# Minibinder design against a lipocalin-like protein

The target is a lipocalin-like domain-containing protein from Owenweeksia hongkongensis.

Target sequence: MKKLVFFLASIITFTTCKKEDFDKTTYIGSFREYGSYITTINDTLRQVSYDSSSTNLFILTKKSSHYTLNRVSSTGDVIPIKDNFELNQNNEFRDTIWGGYLMPDYHIYIRIEKDSLFVDRVQHVGRPNFYVWEAKAEKLD

Starting binder sequence: SVIDILVDRASKAKEPQAVLKVLFSYIEDDADKSEYAVATIKEKIKTDPEARKKFNPKEVQKVIKEHEEHIKKLKAAQ

The predicted pose of the binder on its target:
């Protein structure tokens, strides 16, 4: 009993998160786009799915207390991921928009760990269409 | 370096000014890195005819010139 309590206390203390103040940082890694949508092909309604992945740069810049995240493809396409956001105490950003019956819904999640970046963006546009962005990248130095 | 990678990608981009704006924002508070970036762009223009074509348009030149003026302000503030 005493050994188990000591062991559990050690485990608990190691999981405490510390907020970090990230400066301007570049990451490199995978950017995945996948989804499903309904369209008409030869007068027939069809569900089309897609799933692609590529290596991108992810550029985190900071101005005052707010961040901007862009991705840059190997061919130089610059695509905004999120502008003007703050990180919480766990180095995360989360935003959710509920669009109602006929409006698109989406949520975005950004997490920055010591040397890594994770992005997950899900968008629903009418039933049953959905579109997902997923990024998993490591700090480039 | 990140600067070398972004200058090379800008030289191949459909809209080089978009990549250069990201690069310049990334280094905007560092005078040494900003000078290196401009020098790297100028060397690329000198040695690579395709990069020269990509960087020639007025929109691209404007972005480069604006960053050169920014460097002057950074150095004056020292």
């Amino acid at each position: 009993m005493k050994k188990l309590v000591f062991f559990l206390a050690s485990i608990i203390t190691f999981t405490t998160c510390k907020k970090e103040d990230f400066d301007k940082t570049t990451y490199i890694g995978s950017f995945r786009e996948y989804g499903s949508y309904i369209t008409t092909i030869n007068d027939t309604l069809r569900q089309v799915s897609y799933d692609s992945s590529s290596t991108n740069l992810f550029i985190l810049t900071k101005k005052s207390s707010h961040y901007t995240l862009n991705r840059v493809s190997s061919t130089g396409d610059v695509i905004p991921i999120k502008d003007n956001f703050e990180l919480n105490q766990n180095n995360e950003f989360r935003d959710t928009i509920w669009g109602g019956y006929l409006m698109p819904d989406y949520h975005i999640y950004i997490r920055i760990e010591k040397d890594s970046l994770f992005v997950d963006r899900v968008q629903h546009v009418g039933r049953p269409n959905f579109y997902v962005w997923e990024a998993k990248a490591e700090k480039l130095d | 370096s990140v600067i070398d990678i972004l200058v090379d990608r800008a030289s191949k981009a459909k809209e080089p000014q978009a990549v250069l704006k990201v690069l310049f924002s990334y280094i905007e508070d560092d005078a040494d890195k900003s000078e290196y970036a401009v020098a790297t762009i100028k060397e690329k223009i000198k040695t690579d005819p395709e990069a020269r074509k990509k960087f020639n348009p007025k929109e691209v030149q404007k972005v480069i010139k604006e960053h050169e003026e920014h460097i002057k302000k950074l150095k004056a503030a020292q």

All structures and changes in binding described here are a computational model's predictions, not measurements.

Round 1. Mutating the binder's Val2 to His, Arg9 to Glu and Ala18 to Ile gives a large predicted loss against the starting design, which remains the template. The variant cannot be placed reliably on the target. In the template, Arg9 lies against target Leu57, Ser73 and Ser74 and hydrogen-bonds to the backbone of Val72 and Ser73. Glutamate cannot donate those bonds, a plausible cause, though the contacts of Val2 with target Thr26 and Ala18 with target Val78 are also at stake.

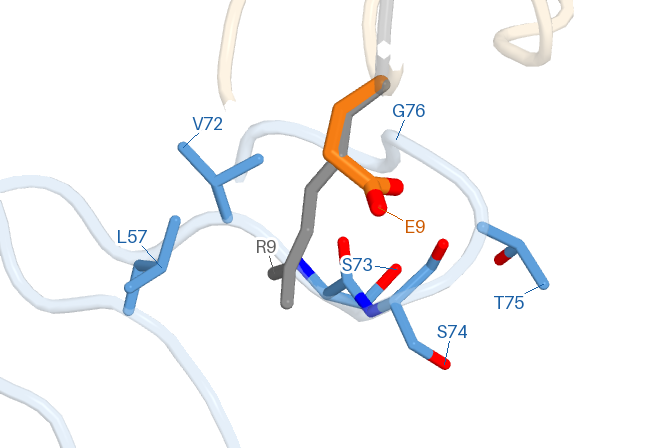
Arg9 to Glu, laid onto the template's pose near target Leu57, Val72 and Ser73, with the old side chain gray, the new one orange and target residues blue. Here and below, any dashes link polar atoms that lie close in one sampled model; the text goes by what most predictions agree on, which may be fewer bonds.

Round 2. Leu6 to Ile, Arg9 to Gln and Tyr26 to Trp are strongly disfavored by the calculation, and the binder's placement becomes uncertain. Binder Tyr26 normally covers target Lys24, Thr25, Ile59 and Thr61 and hydrogen-bonds to target Thr26. Tryptophan may be too bulky there, while glutamine has less reach than arginine and isoleucine reshapes the contact with target Val72.

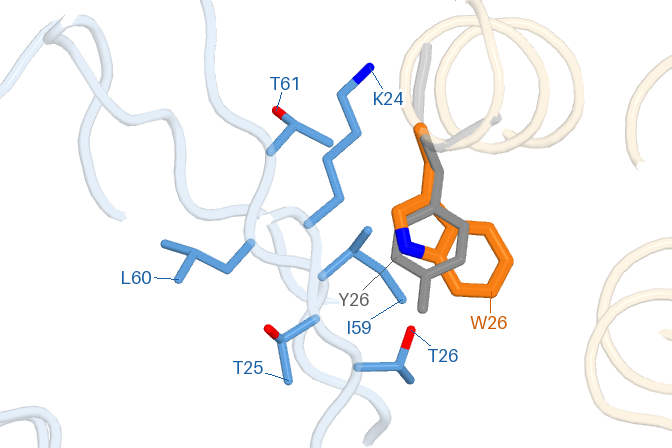
Tyr26 to Trp, laid onto the template's pose beside target Lys24, Thr26 and Ile59.

Round 3. A large predicted loss follows from Leu6 to Arg, Arg9 to Pro and Ala13 to Glu. No dependable complex emerges. Proline removes the arginine's hydrogen bonds and probably distorts the first helix. The other mutations bring charge to snug, nonpolar contacts, those of Leu6 with target Val72 and Ala13 with target Gly76.

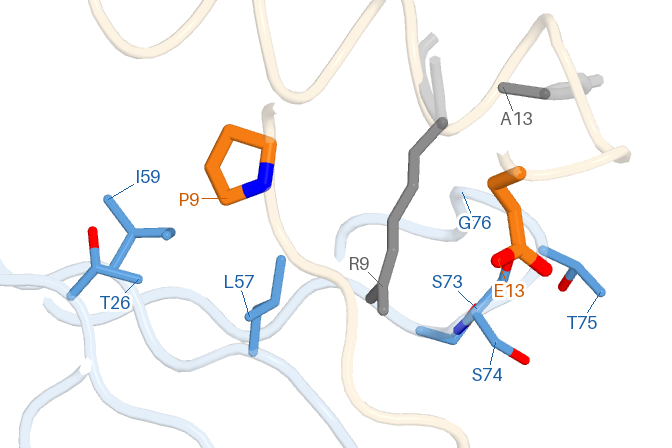
Arg9 to Pro and Ala13 to Glu, overlaid on the template's pose near target Ser73, Ser74 and Gly76.

Round 4. The calculation disfavors Ile5 to Val, Tyr26 to Phe and Asp29 to Ala. Phe26 keeps the tyrosine's packing partners but, lacking a hydroxyl, loses the hydrogen bond to target Thr26. Ala29 gives up a salt bridge to target Lys24, and Arg9 loses contact with target Ser74. Val5 sits more firmly against target Leu57 than the isoleucine does, which apparently does not compensate.

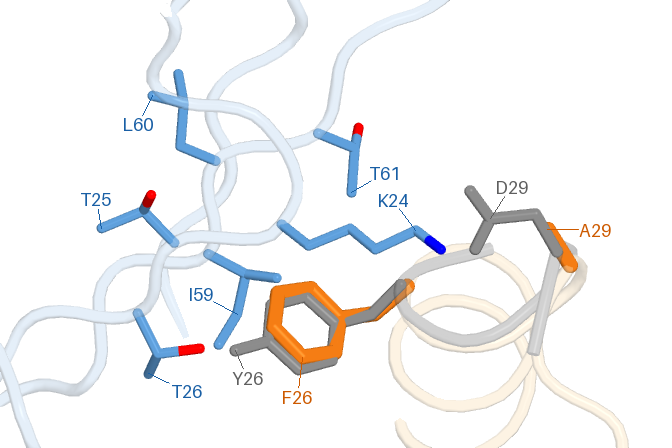
Tyr26 to Phe and Asp29 to Ala, with target Lys24, Thr26 and Ile59.

Round 5. With Leu6 to Lys, Ser25 to Asn and Tyr26 to Pro, the predicted loss is large. The model finds no convincing placement. Binder Ser25 only grazes target Lys24 and Thr61, so the other mutations are likelier causes: lysine puts a charge beside target Val72, and proline both removes a broad contact and may bend the second helix.

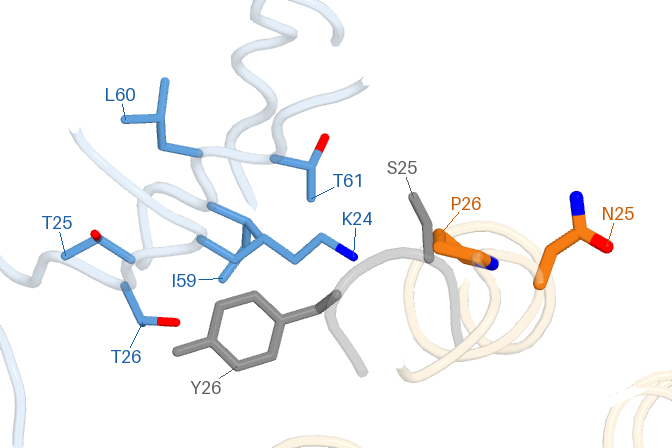
Tyr26 to Pro and Ser25 to Asn, laid onto the template's pose near target Lys24, Ile59 and Thr61.

Round 6. Arg9 to Phe, Ser25 to Asp, Ile27 to Pro and Glu43 to Ser produce a predicted loss. The binding position is again unresolved. Phenylalanine offers surface for packing but no side-chain donors for the target backbone. Binder Ile27 and Glu43 have no lasting target contacts, although a proline at 27 could disturb the end of the second helix.

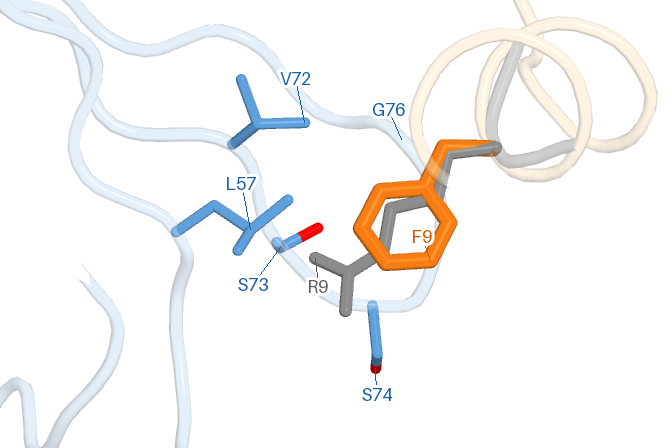
Arg9 to Phe, overlaid on the template's pose beside target Leu57, Val72 and Ser73.

Round 7. The calculation strongly disfavors Arg9 to Glu, Val19 to Leu, Tyr26 to Thr and Asp29 to Tyr. It settles on no trustworthy complex. Together these remove the arginine's donors, the ring over target Ile59 and the charge paired with target Lys24. They also enlarge the side chain facing target Gly76 and Val78, so no single cause can be picked out.

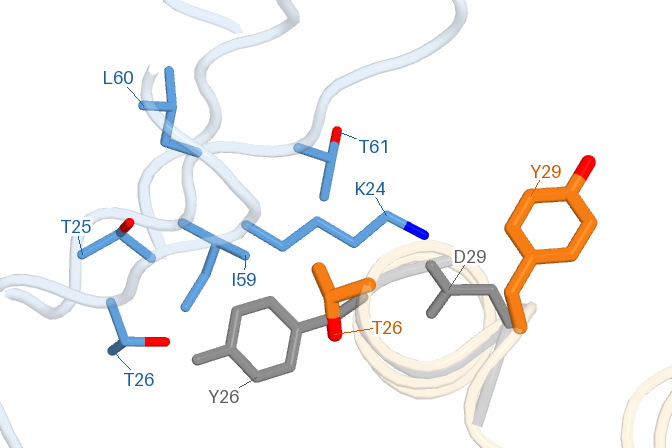
Tyr26 to Thr and Asp29 to Tyr, laid onto the template's pose near target Lys24, Thr25 and Ile59.

Round 8. Arg9 to Gln, Lys12 to Ser, Ala13 to Tyr and Ser25 to Thr bring a large predicted loss. The variant has no well-defined position. Binder Lys12 and Ser25 only brush the target, but Ala13 sits against target Gly76, where a tyrosine may not fit. Glutamine can donate hydrogen bonds, yet may be too short to reproduce the arginine's.

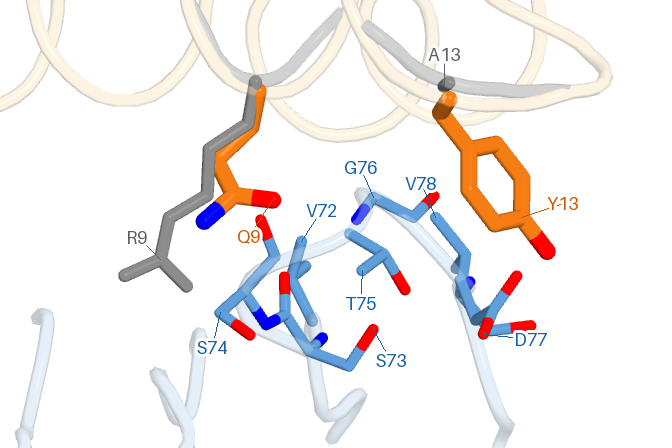
Arg9 to Gln and Ala13 to Tyr, overlaid on the template's pose along target Val72 to Val78.

Round 9. Val2 to Asn, Ile5 to Trp, Arg9 to Leu and Ala18 to Ile are heavily disfavored by the calculation. How this variant would dock is unclear. Leucine might preserve some packing against target Leu57, but its side chain cannot hydrogen-bond. Tryptophan adds considerable bulk where Ile5 just reaches target Leu57 and Leu140, and asparagine makes the contact with target Thr26 polar.

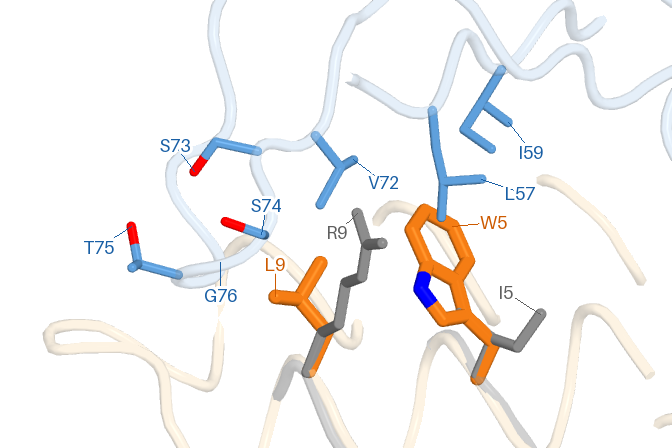
Arg9 to Leu and Ile5 to Trp, laid onto the template's pose near target Leu57, Val72 and Ser73.

Round 10. For Leu6 to Ile, Ser25 to Gly and Asp29 to Asn, the result is a large predicted loss. Even these modest-looking changes leave no reliable complex. Isoleucine branches closer to the backbone than leucine and may fit target Val72 less well. Glycine tends to weaken a helix, and asparagine lacks the charge for a salt bridge to target Lys24.

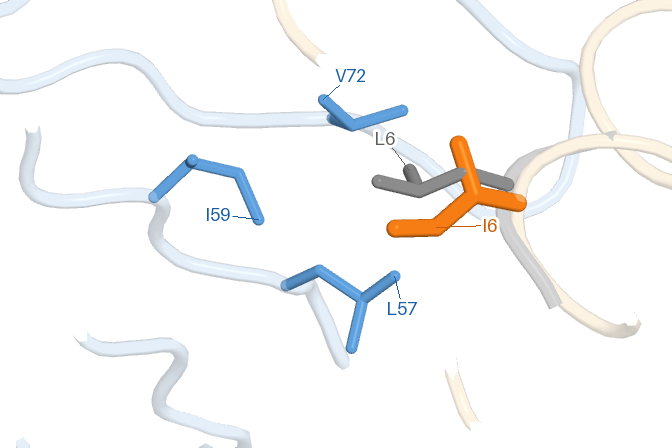
Leu6 to Ile, overlaid on the template's pose with target Leu57, Ile59 and Val72.

Round 11. For Phe24 to Leu, Ser25 to Lys, Tyr26 to Leu and Asn56 to Pro, the result is a large predicted gain, and this variant becomes the template. Binder Leu26 keeps contact with target Lys24 and Ile59 but gives up Thr25, Thr61 and the hydrogen bond to Thr26. Binder Lys25 only skims the target, and Leu24 and Pro56 make no lasting contact, so the mutated residues' own contacts do not explain the gain.

Elsewhere, binder Ile5 now rests on target Leu57, Leu6 reaches target Leu57 and Ile59, and Val2 reaches target Leu140. Arg9 adds a hydrogen bond to the backbone of target Thr55, and Glu28 pairs with target Lys24. The binder may be seating more closely, but no one mutation can take the credit.

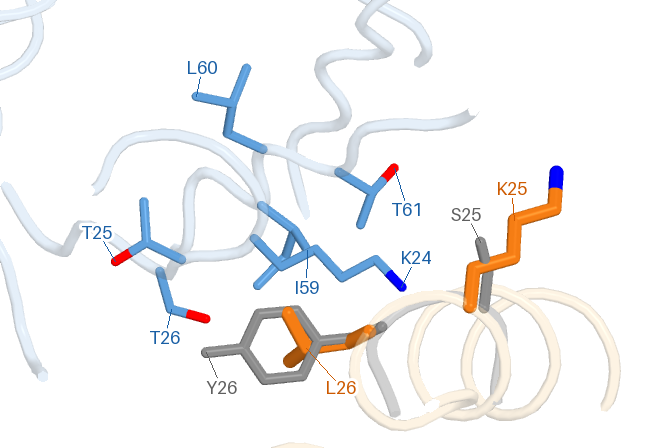
Tyr26 to Leu and Ser25 to Lys, with target Lys24, Ile59 and Thr61.

Round 12. Against the new template, Leu6 to Val, Glu28 to Ala and Asp29 to Ser are strongly disfavored by the calculation. The placement becomes doubtful. Valine is probably too short to span target Leu57, Ile59 and Val72, and both acidic partners of target Lys24 disappear at once.

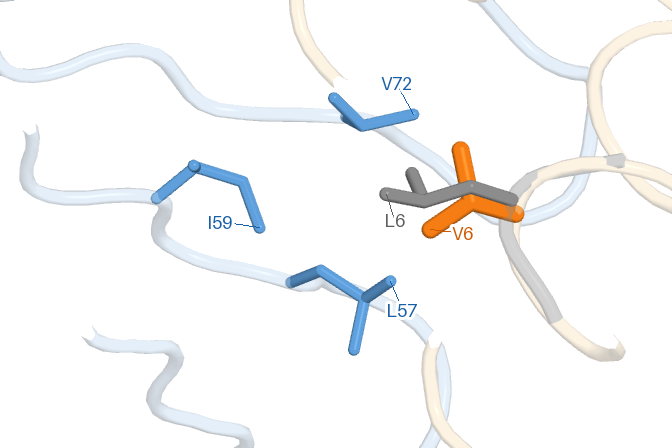
Leu6 to Val, laid onto the template's pose beside target Leu57, Ile59 and Val72.

Round 13. A large predicted loss accompanies Val2 to Lys, Leu6 to Ala, Leu26 to Ala and Glu28 to Asp. No credible arrangement is found. The two alanines strip away side chains that both touch target Ile59, probably leaving it poorly covered. Lysine brings charge toward target Thr26 and Leu140, while aspartate keeps the charge facing target Lys24 but shortens its reach.

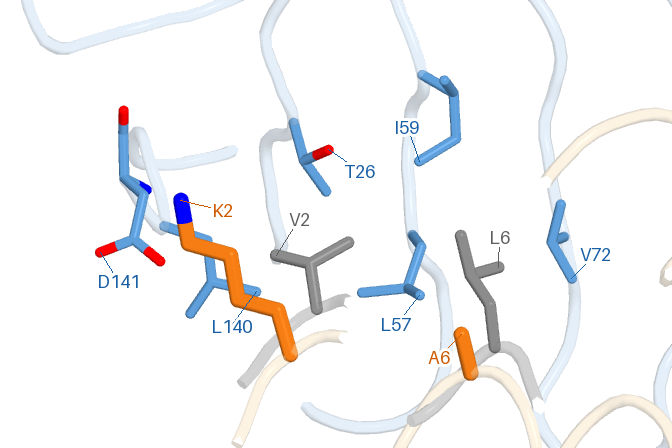
Val2 to Lys and Leu6 to Ala, overlaid on the template's pose near target Thr26, Ile59 and Leu140.

Round 14. Arg9 to His, Val22 to Asn, Lys25 to Thr and Asp29 to Tyr register a large predicted loss. The model cannot position the variant with confidence. Histidine is unlikely to reach the backbone of target Thr55, Val72 and Ser73 together. Asparagine puts a polar group against target Ile59 and Val78, and tyrosine cannot keep the salt bridge to target Lys24.

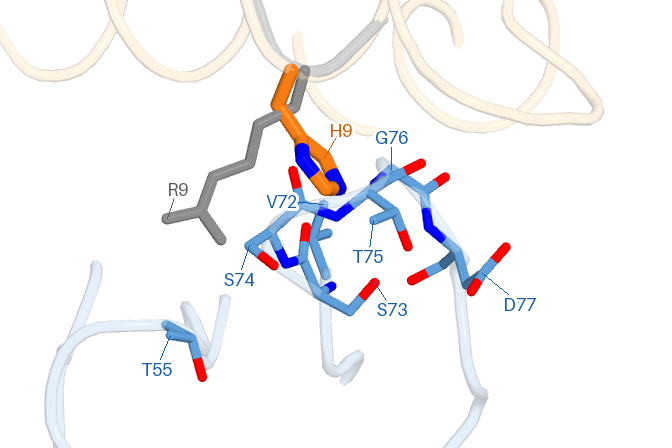
Arg9 to His, laid onto the template's pose near target Thr55, Val72 and Ser73.

Round 15. The calculation weighs heavily against Leu6 to Ile, Ala18 to Trp, Leu26 to Ser and Asp29 to Tyr. Here a complex is modelled, but with shifted contacts. Ile6 retains only target Ile59, and Trp18 and Ser26 touch the target only lightly. Tyr29 lies against target Lys24 and Thr25, and both salt bridges are gone. Binder Val2 moves from target Thr26 to Ser30, Val22 leaves target Ile59, and binder Ile27 and Lys33 meet target Tyr27. The new contacts apparently do not replace the old packing.

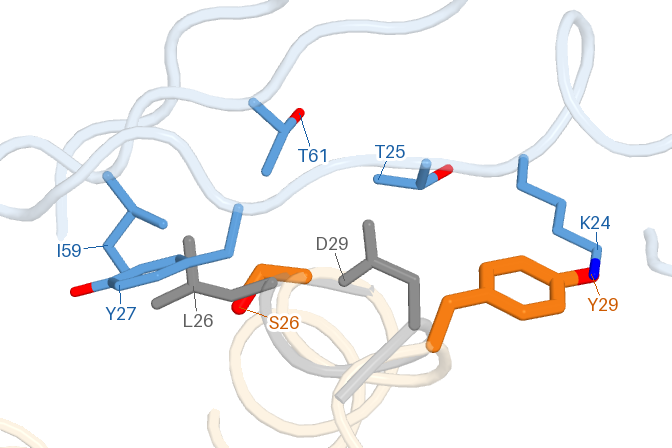
Leu26 to Ser and Asp29 to Tyr near target Lys24, Tyr27 and Ile59, with the template laid onto the new pose.

Round 16. Leu6 to Lys, Val19 to Tyr and Leu26 to Phe come out as a large predicted loss. The complex is too uncertain to read. Lysine would place a charge among three hydrophobic target residues, and tyrosine may crowd the space Val19 fills against target Val72, Gly76 and Val78. Phenylalanine at binder position 26 keeps its packing in round 4, making it a less obvious cause.

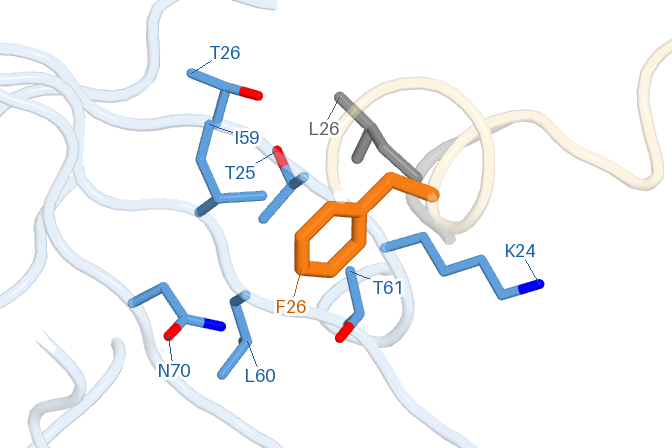
Leu26 to Phe, overlaid on the template's pose beside target Lys24, Ile59 and Thr61.

Round 17. Ile5 to Leu, Arg9 to Ile and Ala18 to Ser are sharply disfavored by the calculation. No reliable binding position results. The changes facing target Leu57 and Val78 are chemically mild, so the loss of the arginine's hydrogen bonds to three target residues is the likeliest explanation.

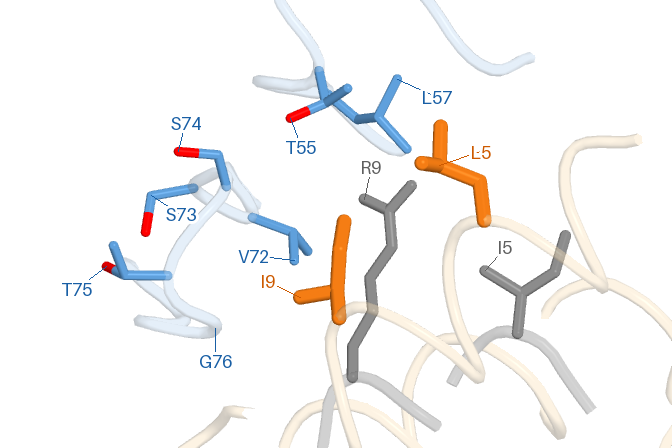
Arg9 to Ile and Ile5 to Leu, with target Thr55, Leu57, Val72 and Ser73.

Round 18. The combination of Arg9 to Gln, Lys12 to Tyr and Ala18 to Trp yields a large predicted loss. Its placement is again uncertain. Glutamine has fewer donors than arginine, and two bulky rings arrive near target Ser74, Thr75 and Val78. Either change could keep the binder from settling against this edge of the site.

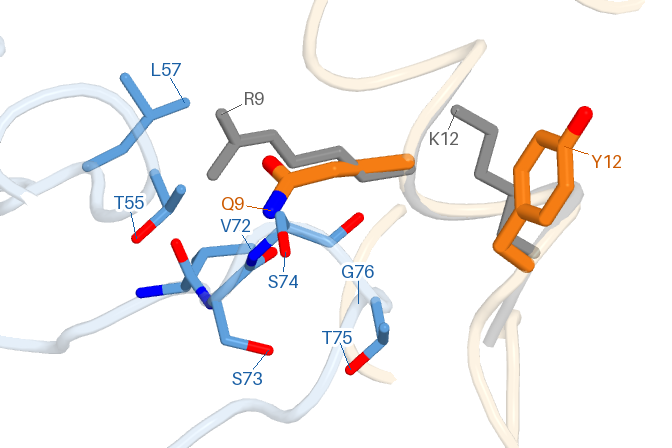
Arg9 to Gln and Lys12 to Tyr, laid onto the template's pose near target Thr55, Ser73 and Thr75.

Round 19. The combination of Ala18 to Lys, Lys21 to Ser and Ser34 to Ile yields a predicted gain and becomes the template. Lys18 rests on target Val78 as the alanine does, perhaps using its hydrocarbon stem while its charge stays in solvent. Binder positions 21 and 34 make no lasting target contact before or after. The contacts offer no clear reason for the gain, and none of the three mutations is tested alone.

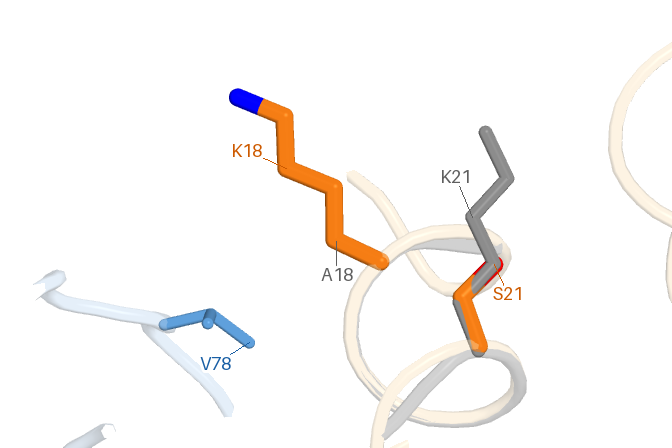
Ala18 to Lys and Lys21 to Ser, with target Val78.

The best design is the round 19 variant, which carries the mutations of rounds 11 and 19. It shows a large predicted gain over the start, and its interface is modelled with confidence.

Final binder sequence: SVIDILVDRASKAKEPQKVLSVLLKLIEDDADKIEYAVATIKEKIKTDPEARKKFPPKEVQKVIKEHEEHIKKLKAAQ

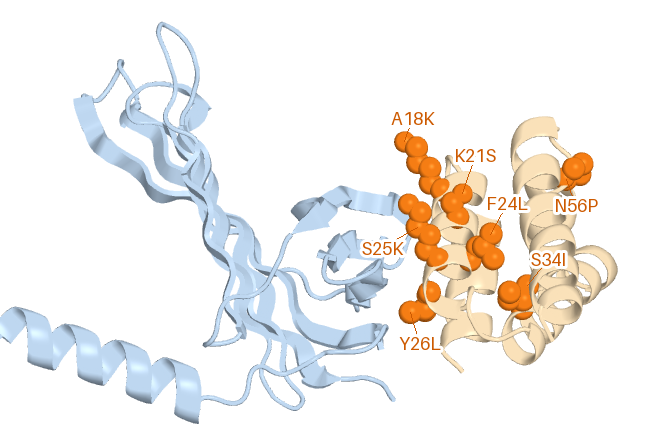
The final complex, with the target pale blue, the binder pale orange and side chains that differ from the start as orange spheres.

The predictions favor a binder that covers the target's hydrophobic strand residues Leu57, Ile59, Val72 and Val78 with moderately sized aliphatic side chains. Binder Leu6 spans the first three, Val22 and Leu26 join it on target Ile59, and Val19 and Lys18 cover target Val78. Val2 meets target Thr26 and Leu140, and the small Ala13 fits against target Gly76.

They also favor two polar anchors. Binder Arg9 hydrogen-bonds to the backbone of target Thr55, Val72 and Ser73. Binder Glu28 and Asp29 form salt bridges to target Lys24, while Lys25 makes a backbone hydrogen bond with that residue and lies against target Thr61.

Every variant that replaces Arg9, Leu6 or Asp29 is disfavored, although always alongside other mutations, so each residue's share is an inference. With that caution, the predictions argue against removing the acids near target Lys24, shrinking binder position 26 below leucine, putting prolines in the contact helices, and placing large rings at binder positions 13, 18 or 19.